# Side-chain swaps in a minibinder against a PqiC family protein

The target was a PqiC family protein from unclassified Salinisphaera.

Target sequence: MNRCQMLMLALPLIAGCATSVPATHHYLLTGPEADSGVSEGAASLTLAGVSTAAYLQTQGIVIRTTETEVETARHHRWAEPLPEQLRRRIPAHLGRALPRIQIFTQHAPSAGPRLFVHFDRFNGHFDGAAIVGGTWHLESERGELLVRRHFTVRQPLTDDGYPALISALSAATADVVDDIAGSLAPVLADGT

Starting binder sequence: MSPKEEIEMRIELYKAVLAQVDFPLYKIMLRYIEGQAAKPGPDEEAILKLLDSAEALIQRSMNN

Computed backbone of the complex, before any changes:
Amino acid sequence: MNRCQMLMLALPLIAGCATSVPATHHYLLTGPEADSGVSEGAASLTLAGVSTAAYLQTQGIVIRTTETEVETARHHRWAEPLPEQLRRRIPAHLGRALPRIQIFTQHAPSAGPRLFVHFDRFNGHFDGAAIVGGTWHLESERGELLVRRHFTVRQPLTDDGYPALISALSAATADVVDDIAGSLAPVLADGT
Amino acid sequence: MSPKEEIEMRIELYKAVLAQVDFPLYKIMLRYIEGQAAKPGPDEEAILKLLDSAEALIQRSMNN
């Protein structure tokens, strides 16, 4: 084969090698829509803090691959930092779950008790589930500890891929917020 | 069939399925299961439960 024939045979291979460049995907949590109702209660609650463990503060979606290892996805990322998404989503959900309580955030503070939520797990898991875990506590307006609870929610994956993982993480987060709301209701009772 | 033989056979089937489809999260499950099965004195009941879960997930995903 001459040099011209070798060049002509190489061109189709180069074109075939122009297939996928790995796309980077960016994800937002999903969840219940904001409550369309207006709070009628006089009682208030401030979501004063949402934090995550340091390993969850990366942009990549985290999967626990063994008992001691995590992987952080290079091409599947949070569209905005996870704590910021949670700070927006949690008060919206709390408002729906506690319709008699006016929900405030740290940027619009009010008198009354303050809620703090810390996530130490927010990941896919090698057993085929999404895991959301952490602690929350409630302080009185004066800073006294009223309640502290640990939470762990497991949501089995329903399909492969990161979209299914995000859906499972979102569902697990909703379950955490419902559990918090259920625990808060009796403590916040009888605000007029 | 012994639990060890069952685990080995089901891992090979799982690998064969995953060679034909791009299931990145289920590959992580397989890698974990293989690592557990390779340990001295493996917890065979736990491994069989993981295989049950993985096969159910794969079956649902292939039916979509």

All structures and outcomes described here were computed by a predictive model, and no binding was measured.

## Trial 1: Tyr32 to Asp and Ser61 to Arg

Swapping the binder's Tyr32 to Asp and Ser61 to Arg gave a large predicted loss against the starting design, the first parent. On helix 2, Tyr32 had rested against target Thr66, Glu67 and Phe126 and hydrogen-bonded to Glu67. On helix 3, Ser61 had hydrogen-bonded to target Asp159 and the Asp160 backbone. The variant had no reliable pose, so repulsion between its Asp32 and target Glu67 remained only a possibility.

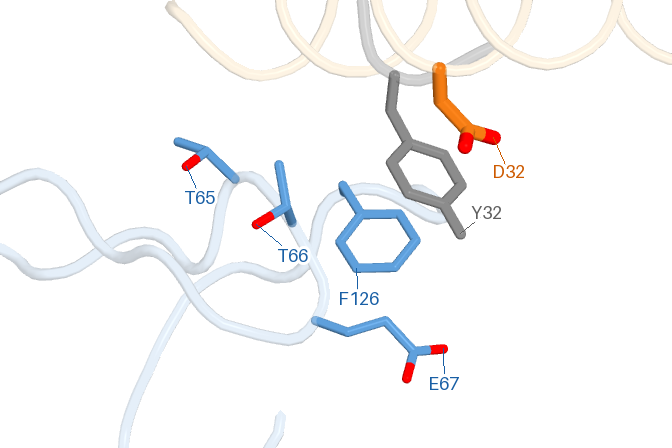
Tyr32 to Asp, with the old side chain gray, the new one orange, and target Thr65, Thr66, Glu67 and Phe126 blue. Here and below, any dashes link polar atoms that lie close in one sampled model; only those that persist from model to model count as bonds in the text.

## Trial 2: Tyr32 to Phe

Tyr32 to Phe, made alone, was predicted to be very harmful. Phenylalanine kept the aromatic ring and lacked only the hydroxyl, yet the binder could no longer be placed with confidence. This suggested that the hydroxyl's hydrogen bond to target Glu67 mattered, and that a ring beside target Phe126 was not enough.

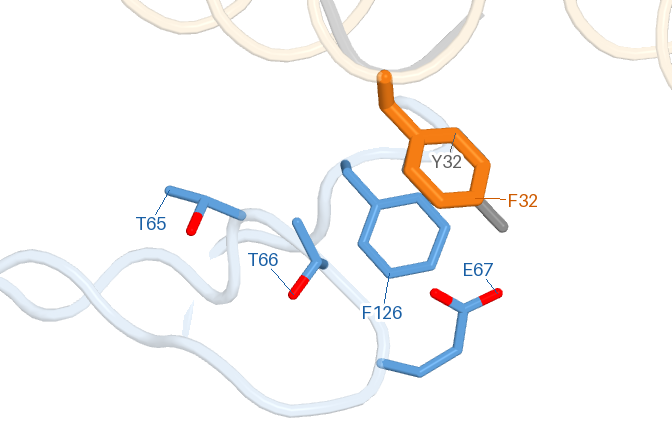
Tyr32 to Phe beside target Thr65, Thr66, Glu67 and Phe126.

## Trial 3: Phe23 to Asn and Tyr32 to Ile

Pairing Phe23 to Asn with Tyr32 to Ile brought a large predicted loss. Phe23, in a binder loop, had leaned on target Asp160, while isoleucine at 32 had no hydroxyl to offer target Glu67. The pose became uncertain. Losing the tyrosine may have sufficed, leaving the effect of Asn23 unknown.

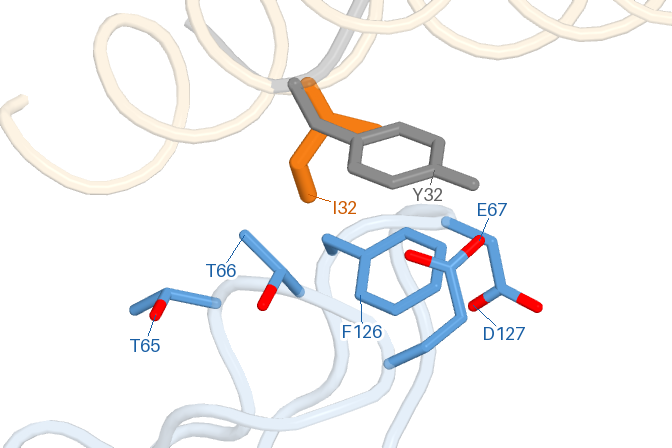
Tyr32 to Ile, overlaid on the parent's pose near target Thr66, Glu67 and Phe126.

## Trial 4: Pro24 to Leu and Tyr26 to Arg

Together, Pro24 to Leu and Tyr26 to Arg were predicted to be very harmful. At the start of helix 2, Pro24 had only grazed target Asp160. Tyr26 had lain against target Asp159 and Asp160, forming hydrogen bonds with the latter. Proline often stabilizes a helix's first turn, but without a trustworthy complex neither swap could be singled out.

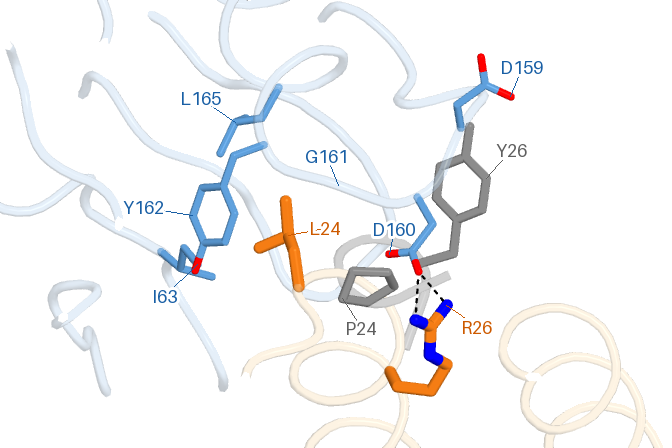
Pro24 to Leu and Tyr26 to Arg near target Ile63, Asp159, Asp160 and Tyr162.

## Trial 5: Met29 to Arg

Changing Met29 to Arg produced a predicted loss. From helix 2, methionine had touched target Asp127 and Gly128. Arginine kept those contacts, reached target Phe126 and hydrogen-bonded to the Asp127 backbone. The added contacts did not explain the result; perhaps partly burying a charge cost more than they returned.

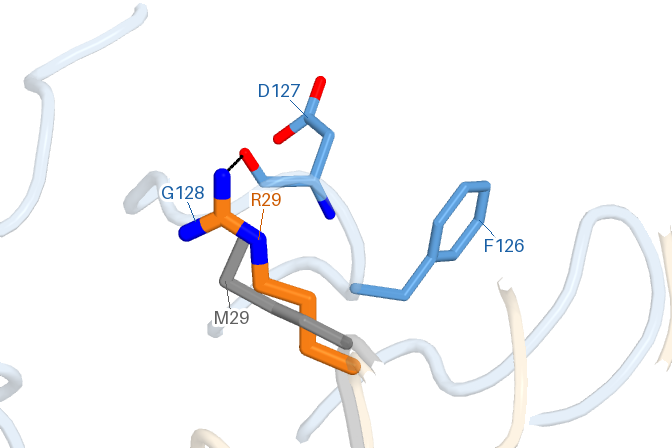
Met29 to Arg with target Phe126, Asp127 and Gly128.

## Trial 6: Tyr26 to Arg and Arg60 to Tyr

Combining Tyr26 to Arg with Arg60 to Tyr led to a large predicted loss. Arg60, on helix 3, had hydrogen-bonded to the backbone of target Leu157, in the same loop that Tyr26 engaged. No dependable pose emerged, possibly because both helices had their hold on that loop disturbed at once.

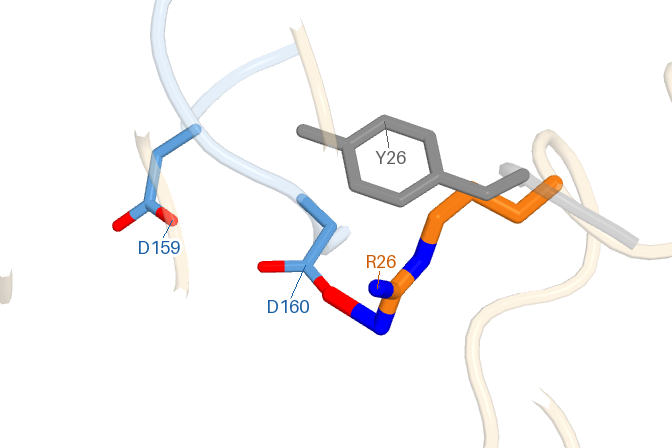
Tyr26 to Arg beside target Asp159 and Asp160.

## Trial 7: Leu57 to Glu

The single swap Leu57 to Glu was predicted to be highly harmful. This helix 3 leucine had nestled against target Gly128 and Leu157. The variant's placement was unresolved, but a carboxylate would plausibly fare poorly against nonpolar surface, especially with acidic target residues nearby.

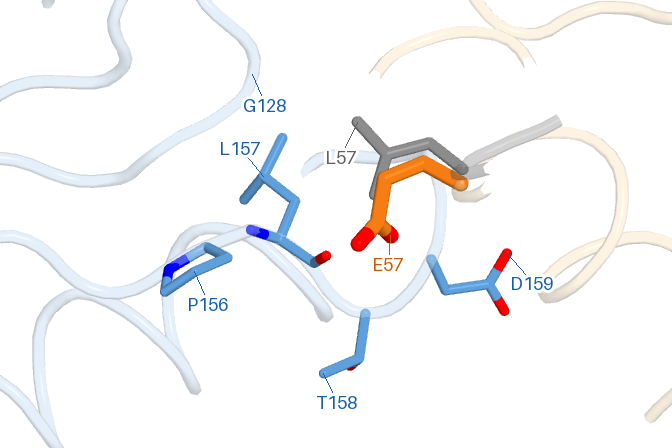
Leu57 to Glu, overlaid on the parent's pose near target Gly128, Leu157 and Asp159.

## Trial 8: Ile28 to Ala, Met29 to Ile and Leu57 to Phe

Ile28 to Ala, Met29 to Ile and Leu57 to Phe jointly caused a large predicted loss. Ile28, on helix 2, had contacted target Ile63, Thr65 and Phe126, while Met29 and Leu57 both met target Gly128. All the replacements were nonpolar, yet no convincing pose remained, suggesting that shape mattered somewhere in this group.

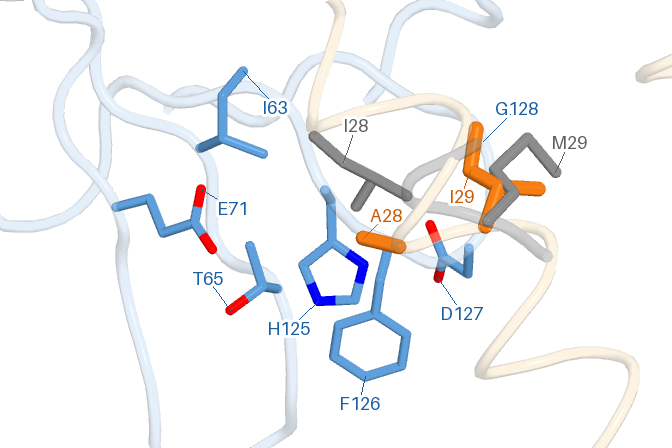
Ile28 to Ala and Met29 to Ile near target Ile63, Thr65, Phe126 and Gly128.

## Trial 9: Pro24 to Lys and Tyr26 to Arg

Swapping Pro24 to Lys and Tyr26 to Arg was predicted to be harmful. Lys24 formed a salt bridge with target Glu71, and Arg26 formed one with target Asp160 in place of the tyrosine's hydrogen bonds. Binder Phe23 and Asn64 also gained contacts. However, binder Leu25 lost both its contact with target Ile63 and its backbone hydrogen bond to Asp160. The new charge pairs may have come at the expense of how helix 2 was seated.

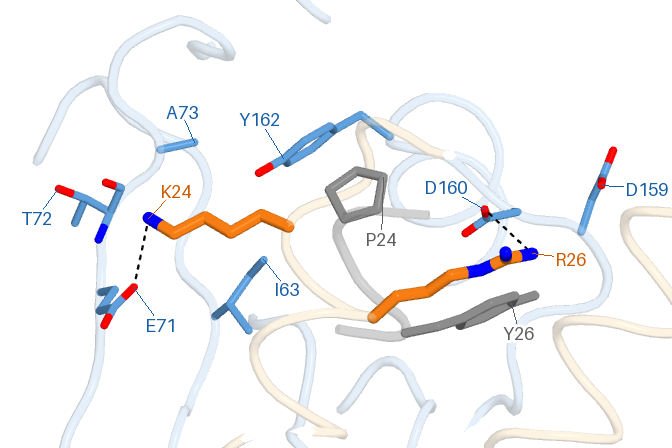
Pro24 to Lys and Tyr26 to Arg with target Ile63, Glu71, Asp159 and Asp160.

## Trial 10: Pro24 to Lys, Leu25 to Gln and Leu50 to Tyr

With Pro24 to Lys, Leu25 to Gln and Leu50 to Tyr, the predicted loss was large. Leu25, on helix 2, had sat in a largely nonpolar pocket formed by target Ile63, Leu157, Asp160, Gly161, Tyr162 and Leu165. Leu50, on helix 3, had touched target Asp127. A polar amide in that pocket was a likely culprit, although the accompanying swaps and an unreliable pose left this open.

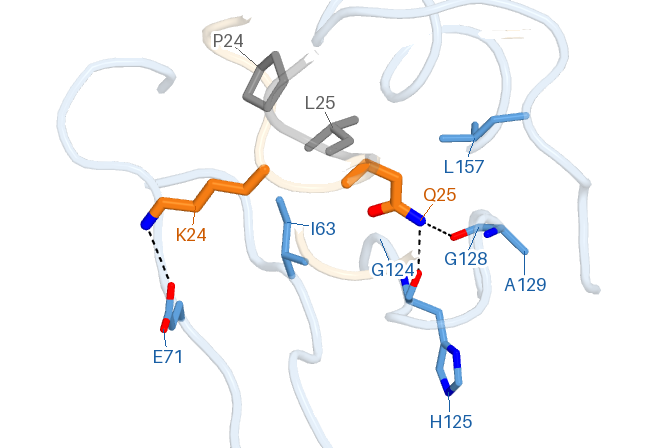
Leu25 to Gln and Pro24 to Lys near target Ile63, Glu71 and Leu157.

## Trial 11: Met29 to Phe

Met29 to Phe was predicted to be very harmful. Flexible methionine had fitted against target Asp127 and Gly128, whereas the variant found no credible pose. Perhaps a rigid ring could not adapt to a space that arginine, also unbranched near the backbone and flexible, had entered at a smaller cost.

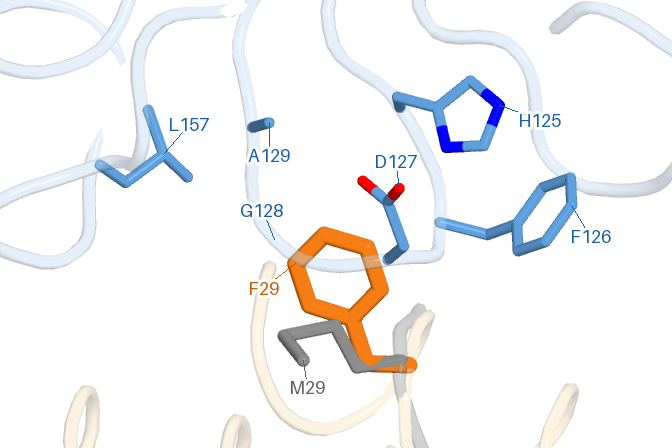
Met29 to Phe, overlaid on the parent's pose near target Phe126, Asp127 and Gly128.

## Trial 12: Leu25 to Phe, Gly35 to Ser and Ala54 to Leu

Leu25 to Phe, Gly35 to Ser and Ala54 to Leu jointly gave a predicted gain, and this variant became the parent. Phe25 kept the leucine's pocket neighbors and its backbone hydrogen bond to target Asp160. Positions 35 and 54, on helices 2 and 3, made no lasting target contact before or after. Binder Pro24 settled against target Asp160, while Ile28 left target Ile63 and Arg60 lost its bond to target Leu157.

The ring may have filled the pocket better, or the other swaps may have steadied the binder's fold; their contributions could not be separated.

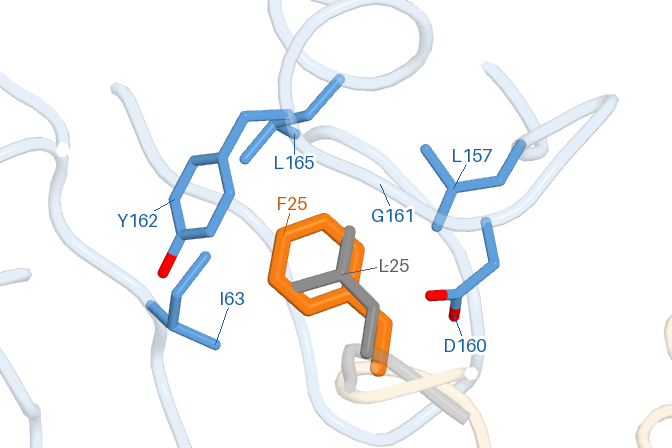
Leu25 to Phe among target Ile63, Leu157, Asp160, Gly161, Tyr162 and Leu165.

## Trial 13: Phe25 to Lys and Tyr32 to Met

Changing Phe25 to Lys and Tyr32 to Met was predicted to be very harmful relative to the new parent. Lysine put a charge where the pocket had held a ring, and methionine lacked the hydroxyl for target Glu67. Either could account for the absence of a well-defined pose.

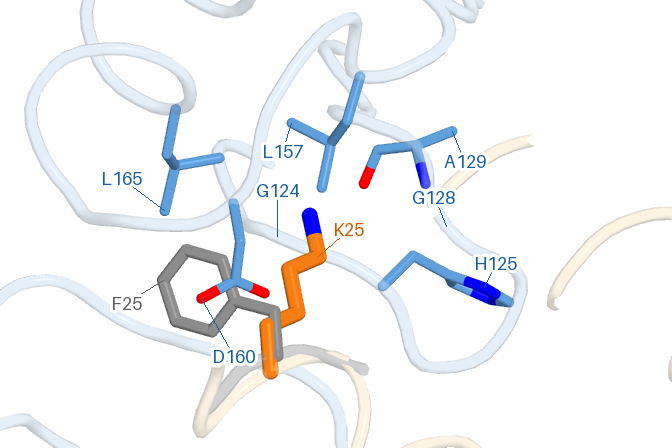
Phe25 to Lys, overlaid on the parent's pose near target Leu157, Asp160 and Leu165.

## Trial 14: Val21 to Leu and Leu50 to Ala

Together, Val21 to Leu and Leu50 to Ala were predicted to be helpful, and both were carried forward. Loop position 21 had no persistent target contact with either side chain, and Ala50 gave up the leucine's contact with target Asp127. That contact appeared dispensable, but the interface did not explain the gain, which may have arisen within the binder.

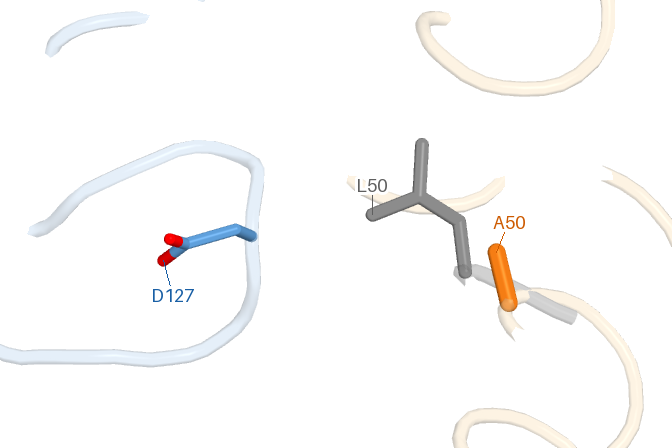
Leu50 to Ala with target Asp127.

## Trial 15: Arg31 to Lys and Tyr32 to Asn

Pairing Arg31 to Lys with Tyr32 to Asn gave a large predicted loss. On helix 2, Arg31 had formed a salt bridge with target Glu71, which lysine did not keep despite its charge. Asn32 touched target Phe126 but not Thr66 or Glu67. The binder shifted, bringing its Tyr26 against target Asp159 and its Leu57 against target Thr158. Both replacements may have lacked the reach for their acidic partners.

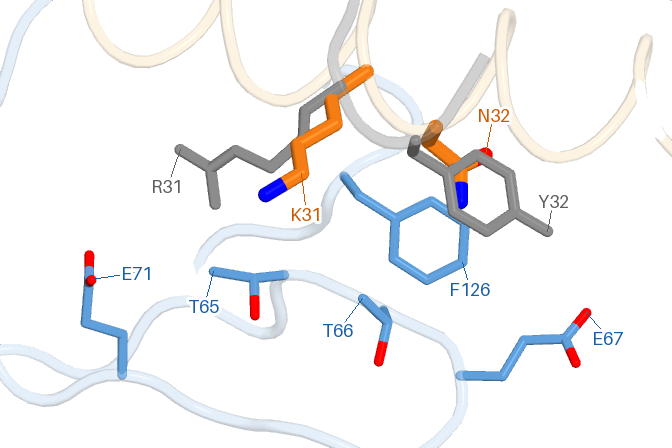
Arg31 to Lys and Tyr32 to Asn near target Thr66, Glu67, Glu71 and Phe126.

## Trial 16: Tyr26 to Ser

The single swap Tyr26 to Ser was predicted to be helpful and passed into the parent. Serine kept the hydrogen bond from its own backbone to target Asp160. It gave up the tyrosine's packing and bond to that residue's backbone, and bonded to its side chain instead. As the pose shifted, binder Leu57 gained contact with target Leu157 and Asp159, and binder Arg60 recovered its bond to the Leu157 backbone. A small hydroxyl-bearing residue probably suited the carboxylate while letting helix 3 settle against the loop.

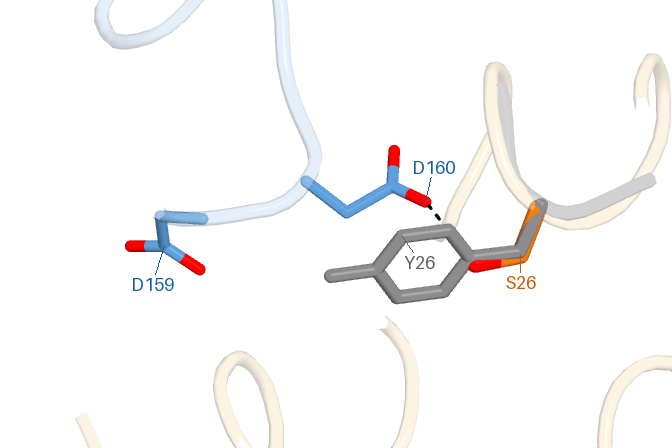
Tyr26 to Ser beside target Asp159 and Asp160.

## Trial 17: Ser26 to Pro

For Ser26 to Pro, the predicted loss was large, and serine stayed. Proline touched target Asp160 but made none of serine's hydrogen bonds. Binder Pro24 gained packing against that aspartate, while binder Phe25 and Ser61 lost theirs. Proline has neither a backbone NH nor a hydroxyl, so the loss of hydrogen-bond donors was the likely cause.

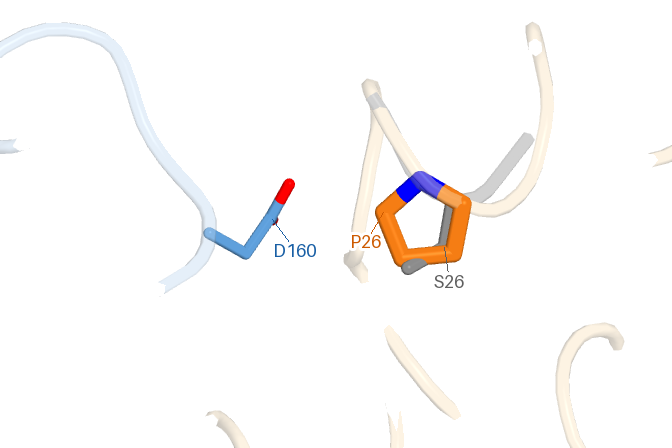
Ser26 to Pro beside target Asp160.

## The final design

The best design came from trial 16, with a large predicted gain over the start. It carried Val21 to Leu, Leu25 to Phe, Tyr26 to Ser, Gly35 to Ser, Leu50 to Ala and Ala54 to Leu.

Final binder sequence: MSPKEEIEMRIELYKAVLAQLDFPFSKIMLRYIESQAAKPGPDEEAILKALDSLEALIQRSMNN

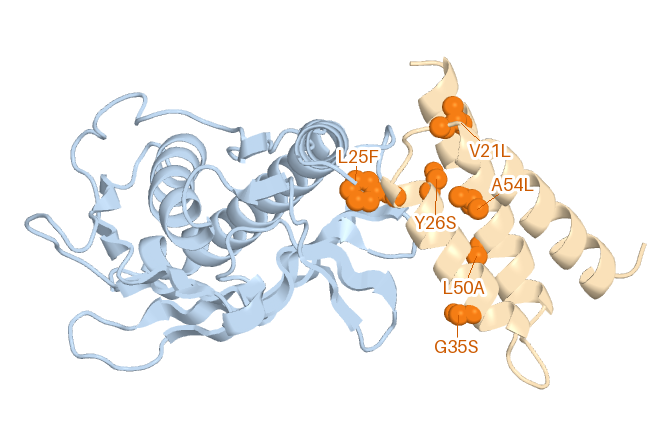
The whole final complex, with the target pale blue, the binder pale orange, and side chains that differ from the start as orange spheres.

## What this target wants from a binder

The predictions favored a sizable nonpolar residue at binder position 25, in the pocket lined by target Ile63, Leu157, Tyr162 and Leu165, although phenylalanine was never tested alone. At 26 they preferred serine, with both backbone and side chain bonding to target Asp160. Tyrosine was favored at 32, apparently for its bond to target Glu67, and flexible, uncharged methionine at 29. The best design also kept nonpolar Ile28 and Leu57, Arg31 opposite target Glu71, and Arg60, Ser61 and Asn64 as hydrogen-bond partners for the target loop from Leu157 to Asp160.

Single swaps argued against proline at 26, arginine or phenylalanine at 29, phenylalanine at 32 and glutamate at 57. Polar or charged residues at 25 and arginine at 26 were also disfavored, though only in combinations. Extra contacts did not guarantee a predicted gain, and added salt bridges appeared to count for less than keeping the start of helix 2 seated against target Asp160.